# A nanobody on the helix and strands of an Mth938-like protein

The surface this nanobody covered was made of a helix, a neighbouring strand and the loops beside them, with greasy patches set among charged side chains. It belongs to the target, an Mth938-like domain-containing protein from Hyphomicrobiales. All structures and effects on binding here came from computer modelling, not from measurement.

Target sequence: MSHRGSILALPSGIRAITLDNITDIDAALIDLALAEPAGLDILIIGSGAQLTPISLTHKNKLKAAGVGCETMATGAAVRTYNLLTDEGRRAGALLIAVA

Starting nanobody: DVQLVESGGGLVQPGGSLRLSCAYSGSIRILIGMDWYRQAPGKERELVAGIRIGGANYADSTNYADSVKGRFTISRDSAKNTVYLQMNSLKPEDTAVYYCNALAITAEGAGHYWGQGTQVTVSS

Structure prediction before any mutation:
Amino acid sequence: MSHRGSILALPSGIRAITLDNITDIDAALIDLALAEPAGLDILIIGSGAQLTPISLTHKNKLKAAGVGCETMATGAAVRTYNLLTDEGRRAGALLIAVA
Amino acid sequence: DVQLVESGGGLVQPGGSLRLSCAYSGSIRILIGMDWYRQAPGKERELVAGIRIGGANYADSTNYADSVKGRFTISRDSAKNTVYLQMNSLKPEDTAVYYCNALAITAEGAGHYWGQGTQVTVSS
């Protein structure tokens, strides 16, 4: 998968998002991912050029909903999302663009 | 660094049984699945059995090559970080090097990892 801005990829579709930084993730974006009609097993977070963790609040919200969460640099996140999708997993990806 | 170590191979007579183990260790955040492959001399490596780890709310799934269904069983023990292949009613055509292959997520992303293999020889 190749892209030029930040994206949220979900089983229901891929959409552009206007985030420059992982710290700009808000509850509404997490709620959108959790509203997936078929459910979501795991959300892969690509935090940009370097690993930057998401807030504990967001991580706990995903965990409470039974959704796994793994954060990594965006390049690794793209490859991980593609592999999980090829394996038939209900995977999502929140990918912060790299400059 | 992900490490897979196979064990349990050996020489056995036709009709016998062996239990292979694949112990996994290292920087695994999530184990997605484990496959057993085998490669006989002069043949291509072939999938024997696979297990995919279920999520919090659903069971694991397993699959088998037609040639081993009913004789081989794949299972796991997450407390021991080990996946097993129980091989019963062994036949000479089961002779091969058996490899485990893990699909796992690490800090570097998802990847496939191979063990070094263990020899199984079925001969009178």

Residues are numbered sequentially along each chain, not by an antibody scheme. Edits always refer to the binder, and each mutant was compared with the working design, the best one up to that point.

## The footprint of the binding loops

At the start, CDR1 faced the target's E70 and L84, CDR2 its D41, E87 and R89, and CDR3 the helix carrying T80 and L83.

The first mutant combined R29Y with I105H, and predicted binding was sharply reduced. Binder R29 had formed a salt bridge with target E70 and a hydrogen bond to the T71 backbone, while binder I105 rested on target T80. The mutant had no reliable pose, so its contacts were unknown, but tyrosine could not have supplied arginine's charge.

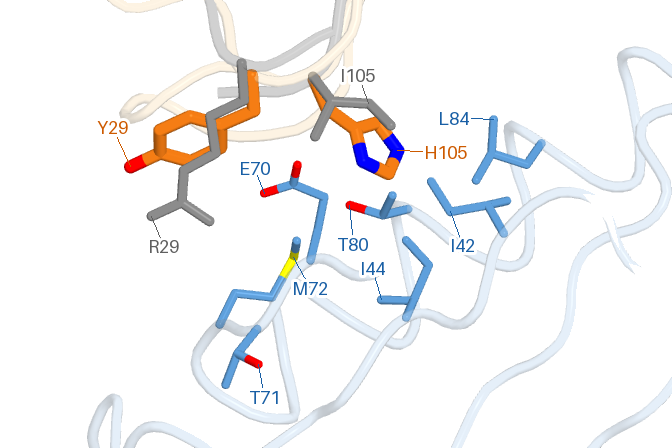
R29Y and I105H on the earlier design's pose near target E70, T71 and T80, with old side chains gray, new ones orange and target residues blue. Dashes in these pictures mark polar contacts in a single prediction; the text counts only contacts that most of the models share.

R52Y, L103W and A110Y together were expected to hurt badly. Binder R52 had paired with target E87, L103 had leaned on target L83 and E87, and A110 had nestled against target T80 and L83. The model could not place this mutant with confidence. Losing a charge pair while crowding the helix with rings was a plausible cause.

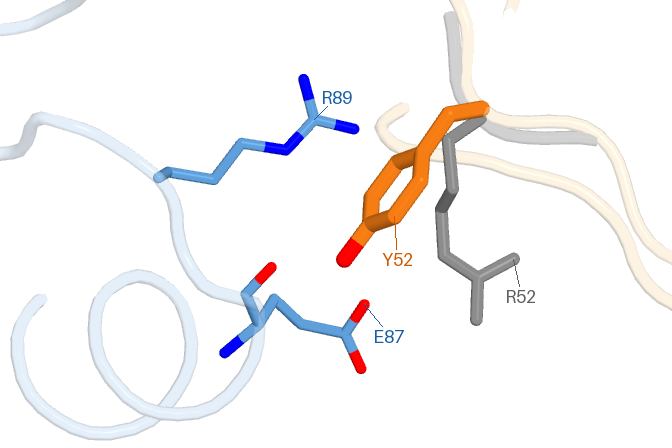
R52Y laid onto the earlier pose, beside target E87 and R89.

With I32G and Y58H, the modelled interaction got much weaker, and again no dependable pose emerged. Binder I32 had covered target L84 and made a backbone hydrogen bond to R89, while binder Y58 lay against target D41. Glycine may have both removed that cover and loosened the loop.

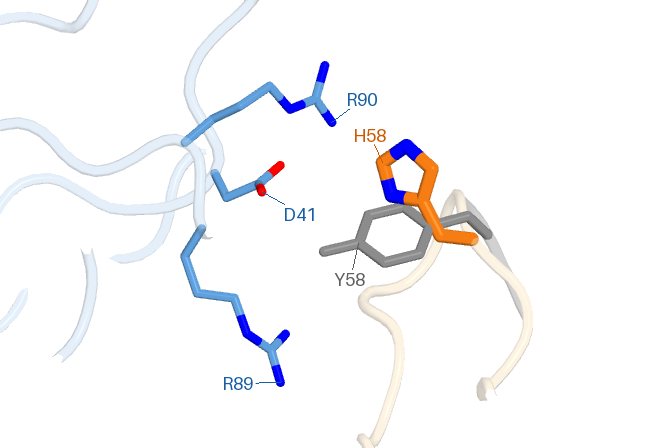
Y58H on the earlier pose, near target D41 and R89.

Pairing I32E with A110W also greatly reduced predicted binding. The binding geometry was uncertain, but in the earlier arrangement glutamate would have brought a charge to the target's greasy L84. Tryptophan would have needed far more room than alanine against target T80 and L83.

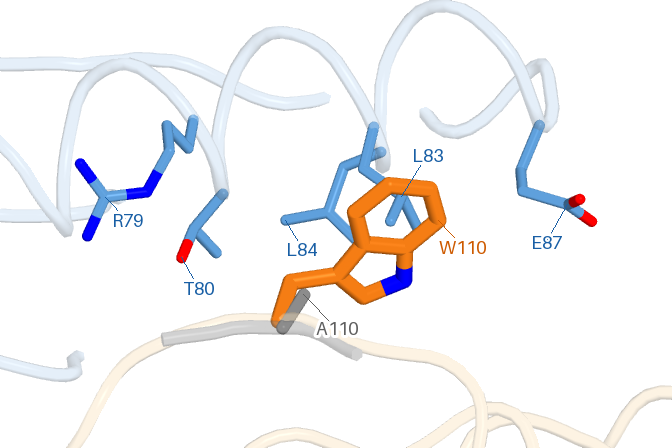
A110W placed on the earlier pose, with target T80, L83 and L84.

## Around the target's strands

The next mutant carried I30R, G54S and H112Y, and predicted binding was improved. Binder I30 had simply leaned on target E70, whereas arginine added a salt bridge to it and reached G68. On the helix, binder H112 had only grazed target L83, but tyrosine lay across L83 and E87 and hydrogen-bonded to the glutamate. Position 54 made no lasting contact either way.

The new polar pairings probably outweighed the packing lost between binder R29, Y58 and I105 and target E70, D41 and T80, respectively. All three edits entered the working design.

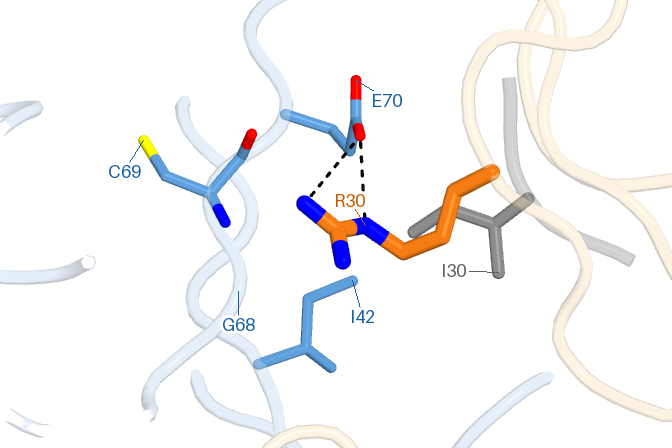
I30R beside target I42, G68 and E70.

I53V with G55I made the modelled interaction stronger, and both were kept. Binder position 53 held its hydrogen bond to target R89, which came from the backbone and needed no particular side chain. Binder G55 had merely brushed target G66, but isoleucine settled against D41, I42 and R89. Binder R30 also gained packing on target I42. Filling the space by this hydrophobic residue was the likeliest benefit, though the edits were not tested apart.

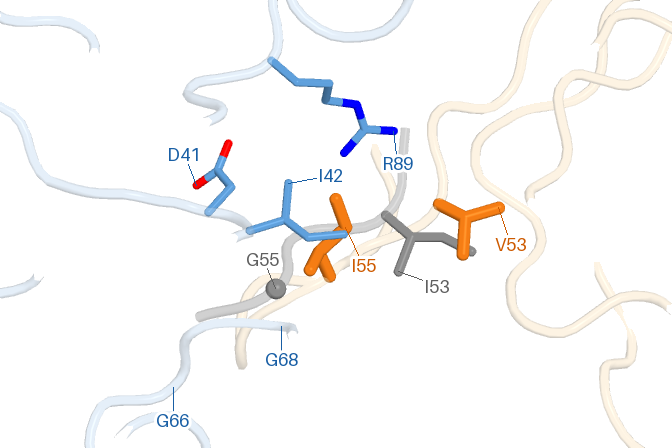
G55I and I53V near target D41, I42 and R89.

R29Q, R30Q and G109A were expected to hurt a great deal. Binder Q29 kept the hydrogen bond to the target's T71 backbone and Q30 touched E70, but both salt bridges to E70 disappeared. Position 30 also left target I42, and binder I55 slipped off target D41. Position 109 still only skimmed the target, which pointed toward the lost charges as the main cost.

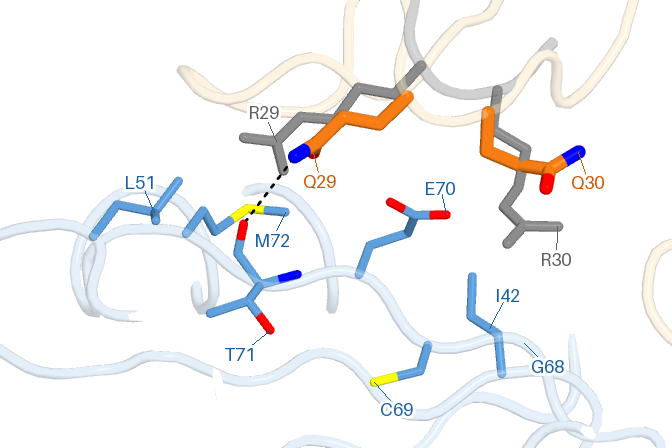
R29Q and R30Q with target I42, E70 and T71.

Predicted binding fell steeply for I55Y, E108P and G109R, which yielded no trustworthy pose. Tyrosine may have been too large for the isoleucine's place against target D41, I42 and R89. Binder positions 108 and 109 had made only glancing contact, but proline could have reshaped the loop, and arginine could have been repelled by target R79.

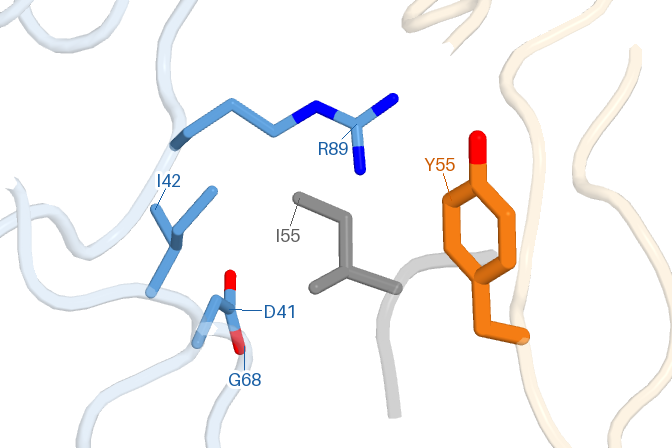
I55Y set on the earlier pose, near target D41, I42 and R89.

The modelled interaction got far weaker with R30L and Y112L. Binder L30 hardly reached target I42 or E70 and could form no salt bridge. Binder L112 had no steady contact where tyrosine had engaged target L83 and E87. At both sites, leucine seemed to lack the necessary reach and polar tip.

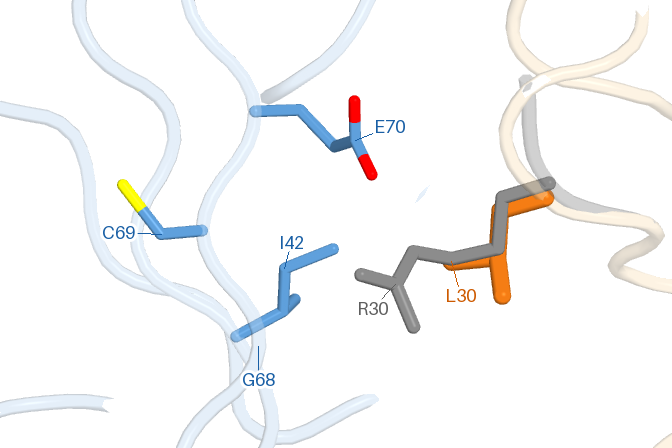
R30L next to target I42 and E70.

A mutant with R30V and G109L was expected to hurt heavily. Binder V30 touched target E70, much as the original isoleucine had, but gave up arginine's salt bridge and its packing on I42. Binder L109 only grazed target R79 and T80, so its extra bulk apparently offered little in return.

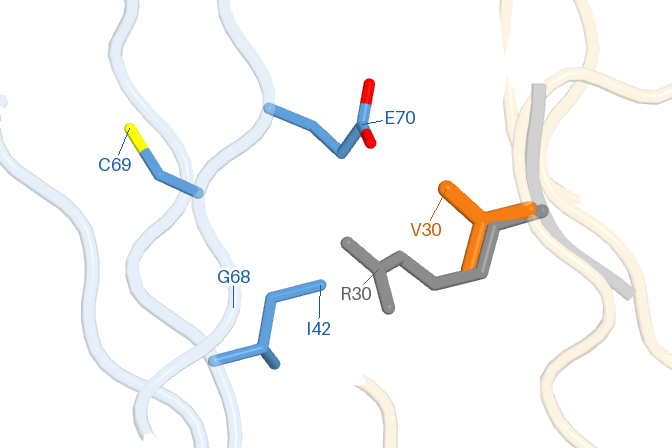
R30V alongside target I42 and E70.

## Between the helix and the R89 loop

L31F and I32L together were expected to help, and both joined the working design. Binder position 31 had no steady target contact before or after. At position 32, the backbone hydrogen bond to target R89 stayed, while the side chain's packing moved from L84 to R89. Arginine's long carbon stem can be a good partner for leucine, although an indirect effect of F31 on the loop remained possible.

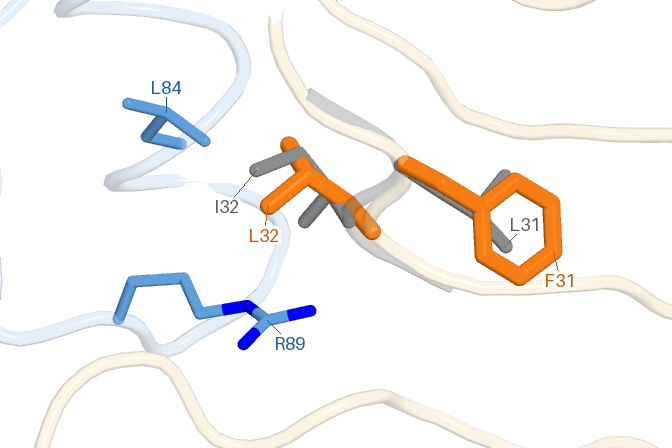
I32L and L31F, with target L84 and R89.

For R29K with A110L, predicted binding was strongly reduced. Binder K29 kept the hydrogen bond to the target's T71 backbone but lost arginine's packing on E70. Binder L110 preserved alanine's contacts and added target L84, and R30 gained packing on target E70.

However, binder L103 and Y112 both lost their packing on target L83, and I105 lost the contact it had by then formed with target E70. The larger residue at 110 may have propped CDR3 away from the helix, gaining locally at its neighbours' expense.

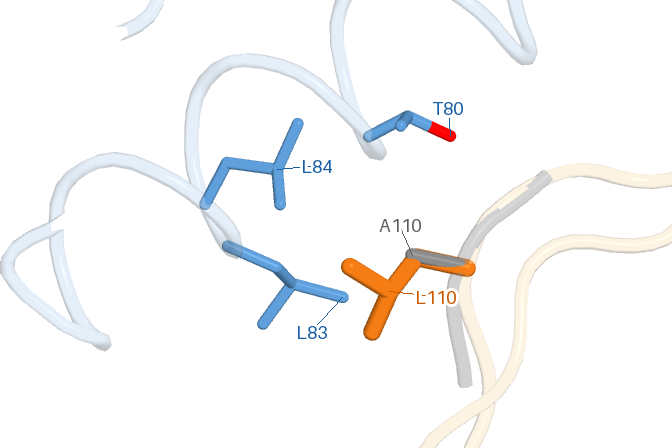
A110L against target T80, L83 and L84.

L32V plus G111Q made the modelled interaction weaker. Binder V32 kept the backbone hydrogen bond to target R89 but packed on L84 instead, like the original isoleucine. Position 111 still only brushed target L83, and binder R30 gained packing on target E70. The result fitted a preference for leucine's contact with R89, though losing glycine's flexibility could also have mattered.

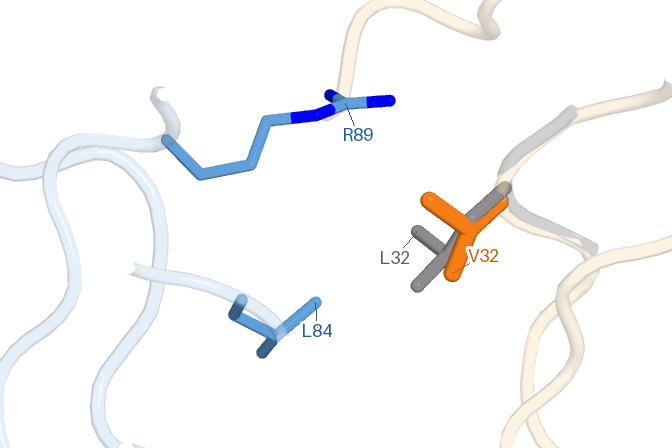
L32V with target L84 and R89.

## CDR2 and CDR3 across the site

Combining I55V, L103Y and A107Q cut predicted binding severely. The shorter binder V55 still met target D41 and I42 but no longer reached R89. Binder Y103 stayed on target E87 and lost leucine's hydrophobic contact with L83, while position 107 remained at the fringe of target M72. New packing of binder R30 on target E70 apparently did not make up for these losses.

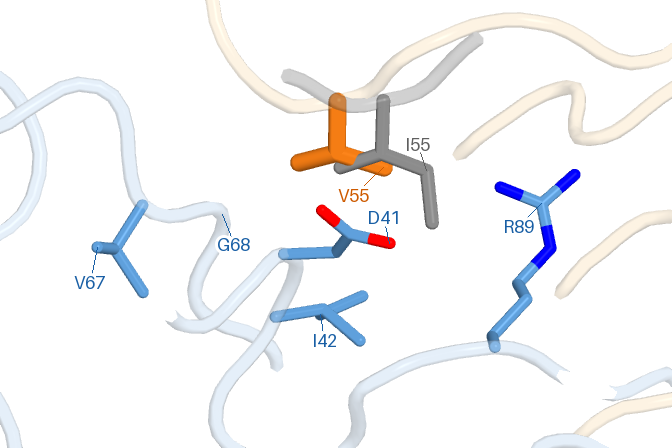
I55V near target D41, I42 and R89.

I55Y and Y112I left the modelled interaction much weaker. Binder Y55 abandoned the isoleucine's site and barely reached target G66. Binder I112 packed on target L83 and E87 but could not make tyrosine's hydrogen bond.

Other contacts shifted too. Binder R52 lost its salt bridge to target E87 and lay against the like-charged R89, V53 lost its hydrogen bond to target R89, and R30 left target I42. Although binder R29 and R30 engaged target E70 more closely, the pattern suggested that the ring had displaced CDR2.

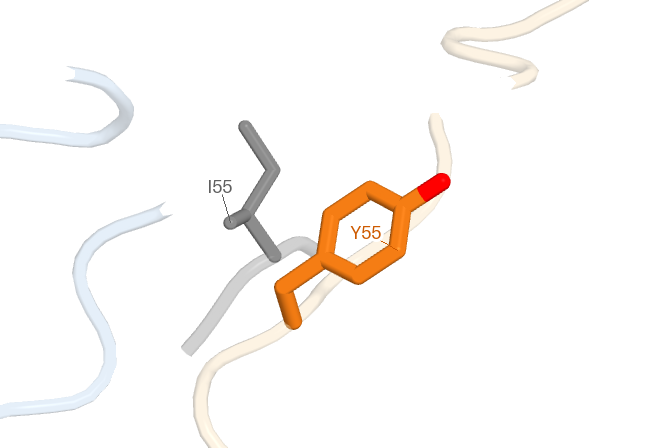
I55Y, with the old binder laid onto the new pose and no target residue close enough to draw.

A110R with G111M was expected to hurt greatly, and the model found no convincing pose. Binder A110 had sat against target T80 and L83, with its backbone hydrogen-bonded to T80, while G111 had just skimmed L83. Long side chains probably did not fit where the loop ran so near the helix.

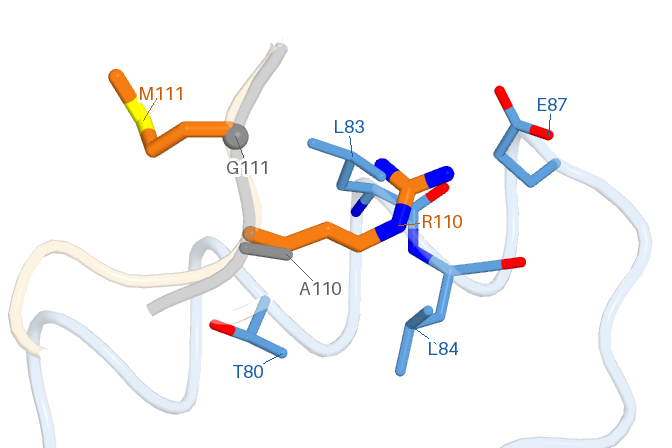
A110R and G111M on the earlier pose, beside target T80, L83 and L84.

With R30G, I105N and Y112Q, predicted binding was drastically reduced and the pose was unresolved. The edits removed binder R30's salt bridge to target E70, the isoleucine packed on that same glutamate, and the ring that met target L83 and E87. Any of these losses could have contributed.

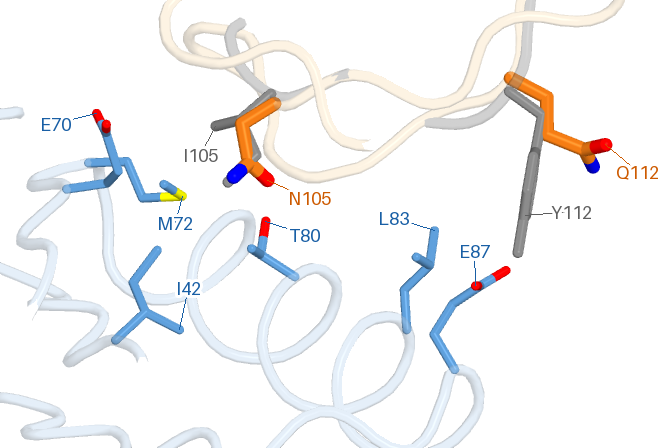
Y112Q and I105N on the earlier pose, near target E70, L83 and E87.

## What the target wants

The best design overall carried I30R, L31F, I32L, I53V, G54S, G55I and H112Y. Its predicted binding was greatly improved over the start, and its interface was modelled with confidence.

Final nanobody: DVQLVESGGGLVQPGGSLRLSCAYSGSIRRFLGMDWYRQAPGKERELVAGIRVSIANYADSTNYADSVKGRFTISRDSAKNTVYLQMNSLKPEDTAVYYCNALAITAEGAGYYWGQGTQVTVSS

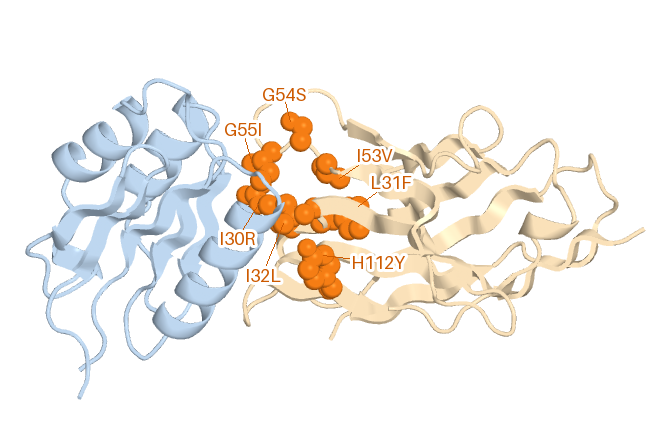
The whole final complex, with the target pale blue, the binder pale orange and side chains that differ from the start as orange spheres.

Every mutant held several edits, so individual preferences remain inferences. On the strands, the predictions favor arginine at binder position 30, pairing with target E70 and packing on I42. They also favor keeping arginine at 29 and isoleucine at 105 against E70.

Around target R89, they favor backbone hydrogen bonds from binder positions 32 and 53, leucine at 32, and isoleucine at 55 to span target D41, I42 and R89. Along the helix, they favor binder R52 and Y112 as polar partners for target E87, L103 on target L83, and a small alanine at 110 against target T80.

The changes to avoid, by these predictions, are removing the charge at binder position 30, putting a ring at 55 or 103, replacing tyrosine at 112 with a side chain that cannot bond to target E87, and adding bulk at 109 to 111.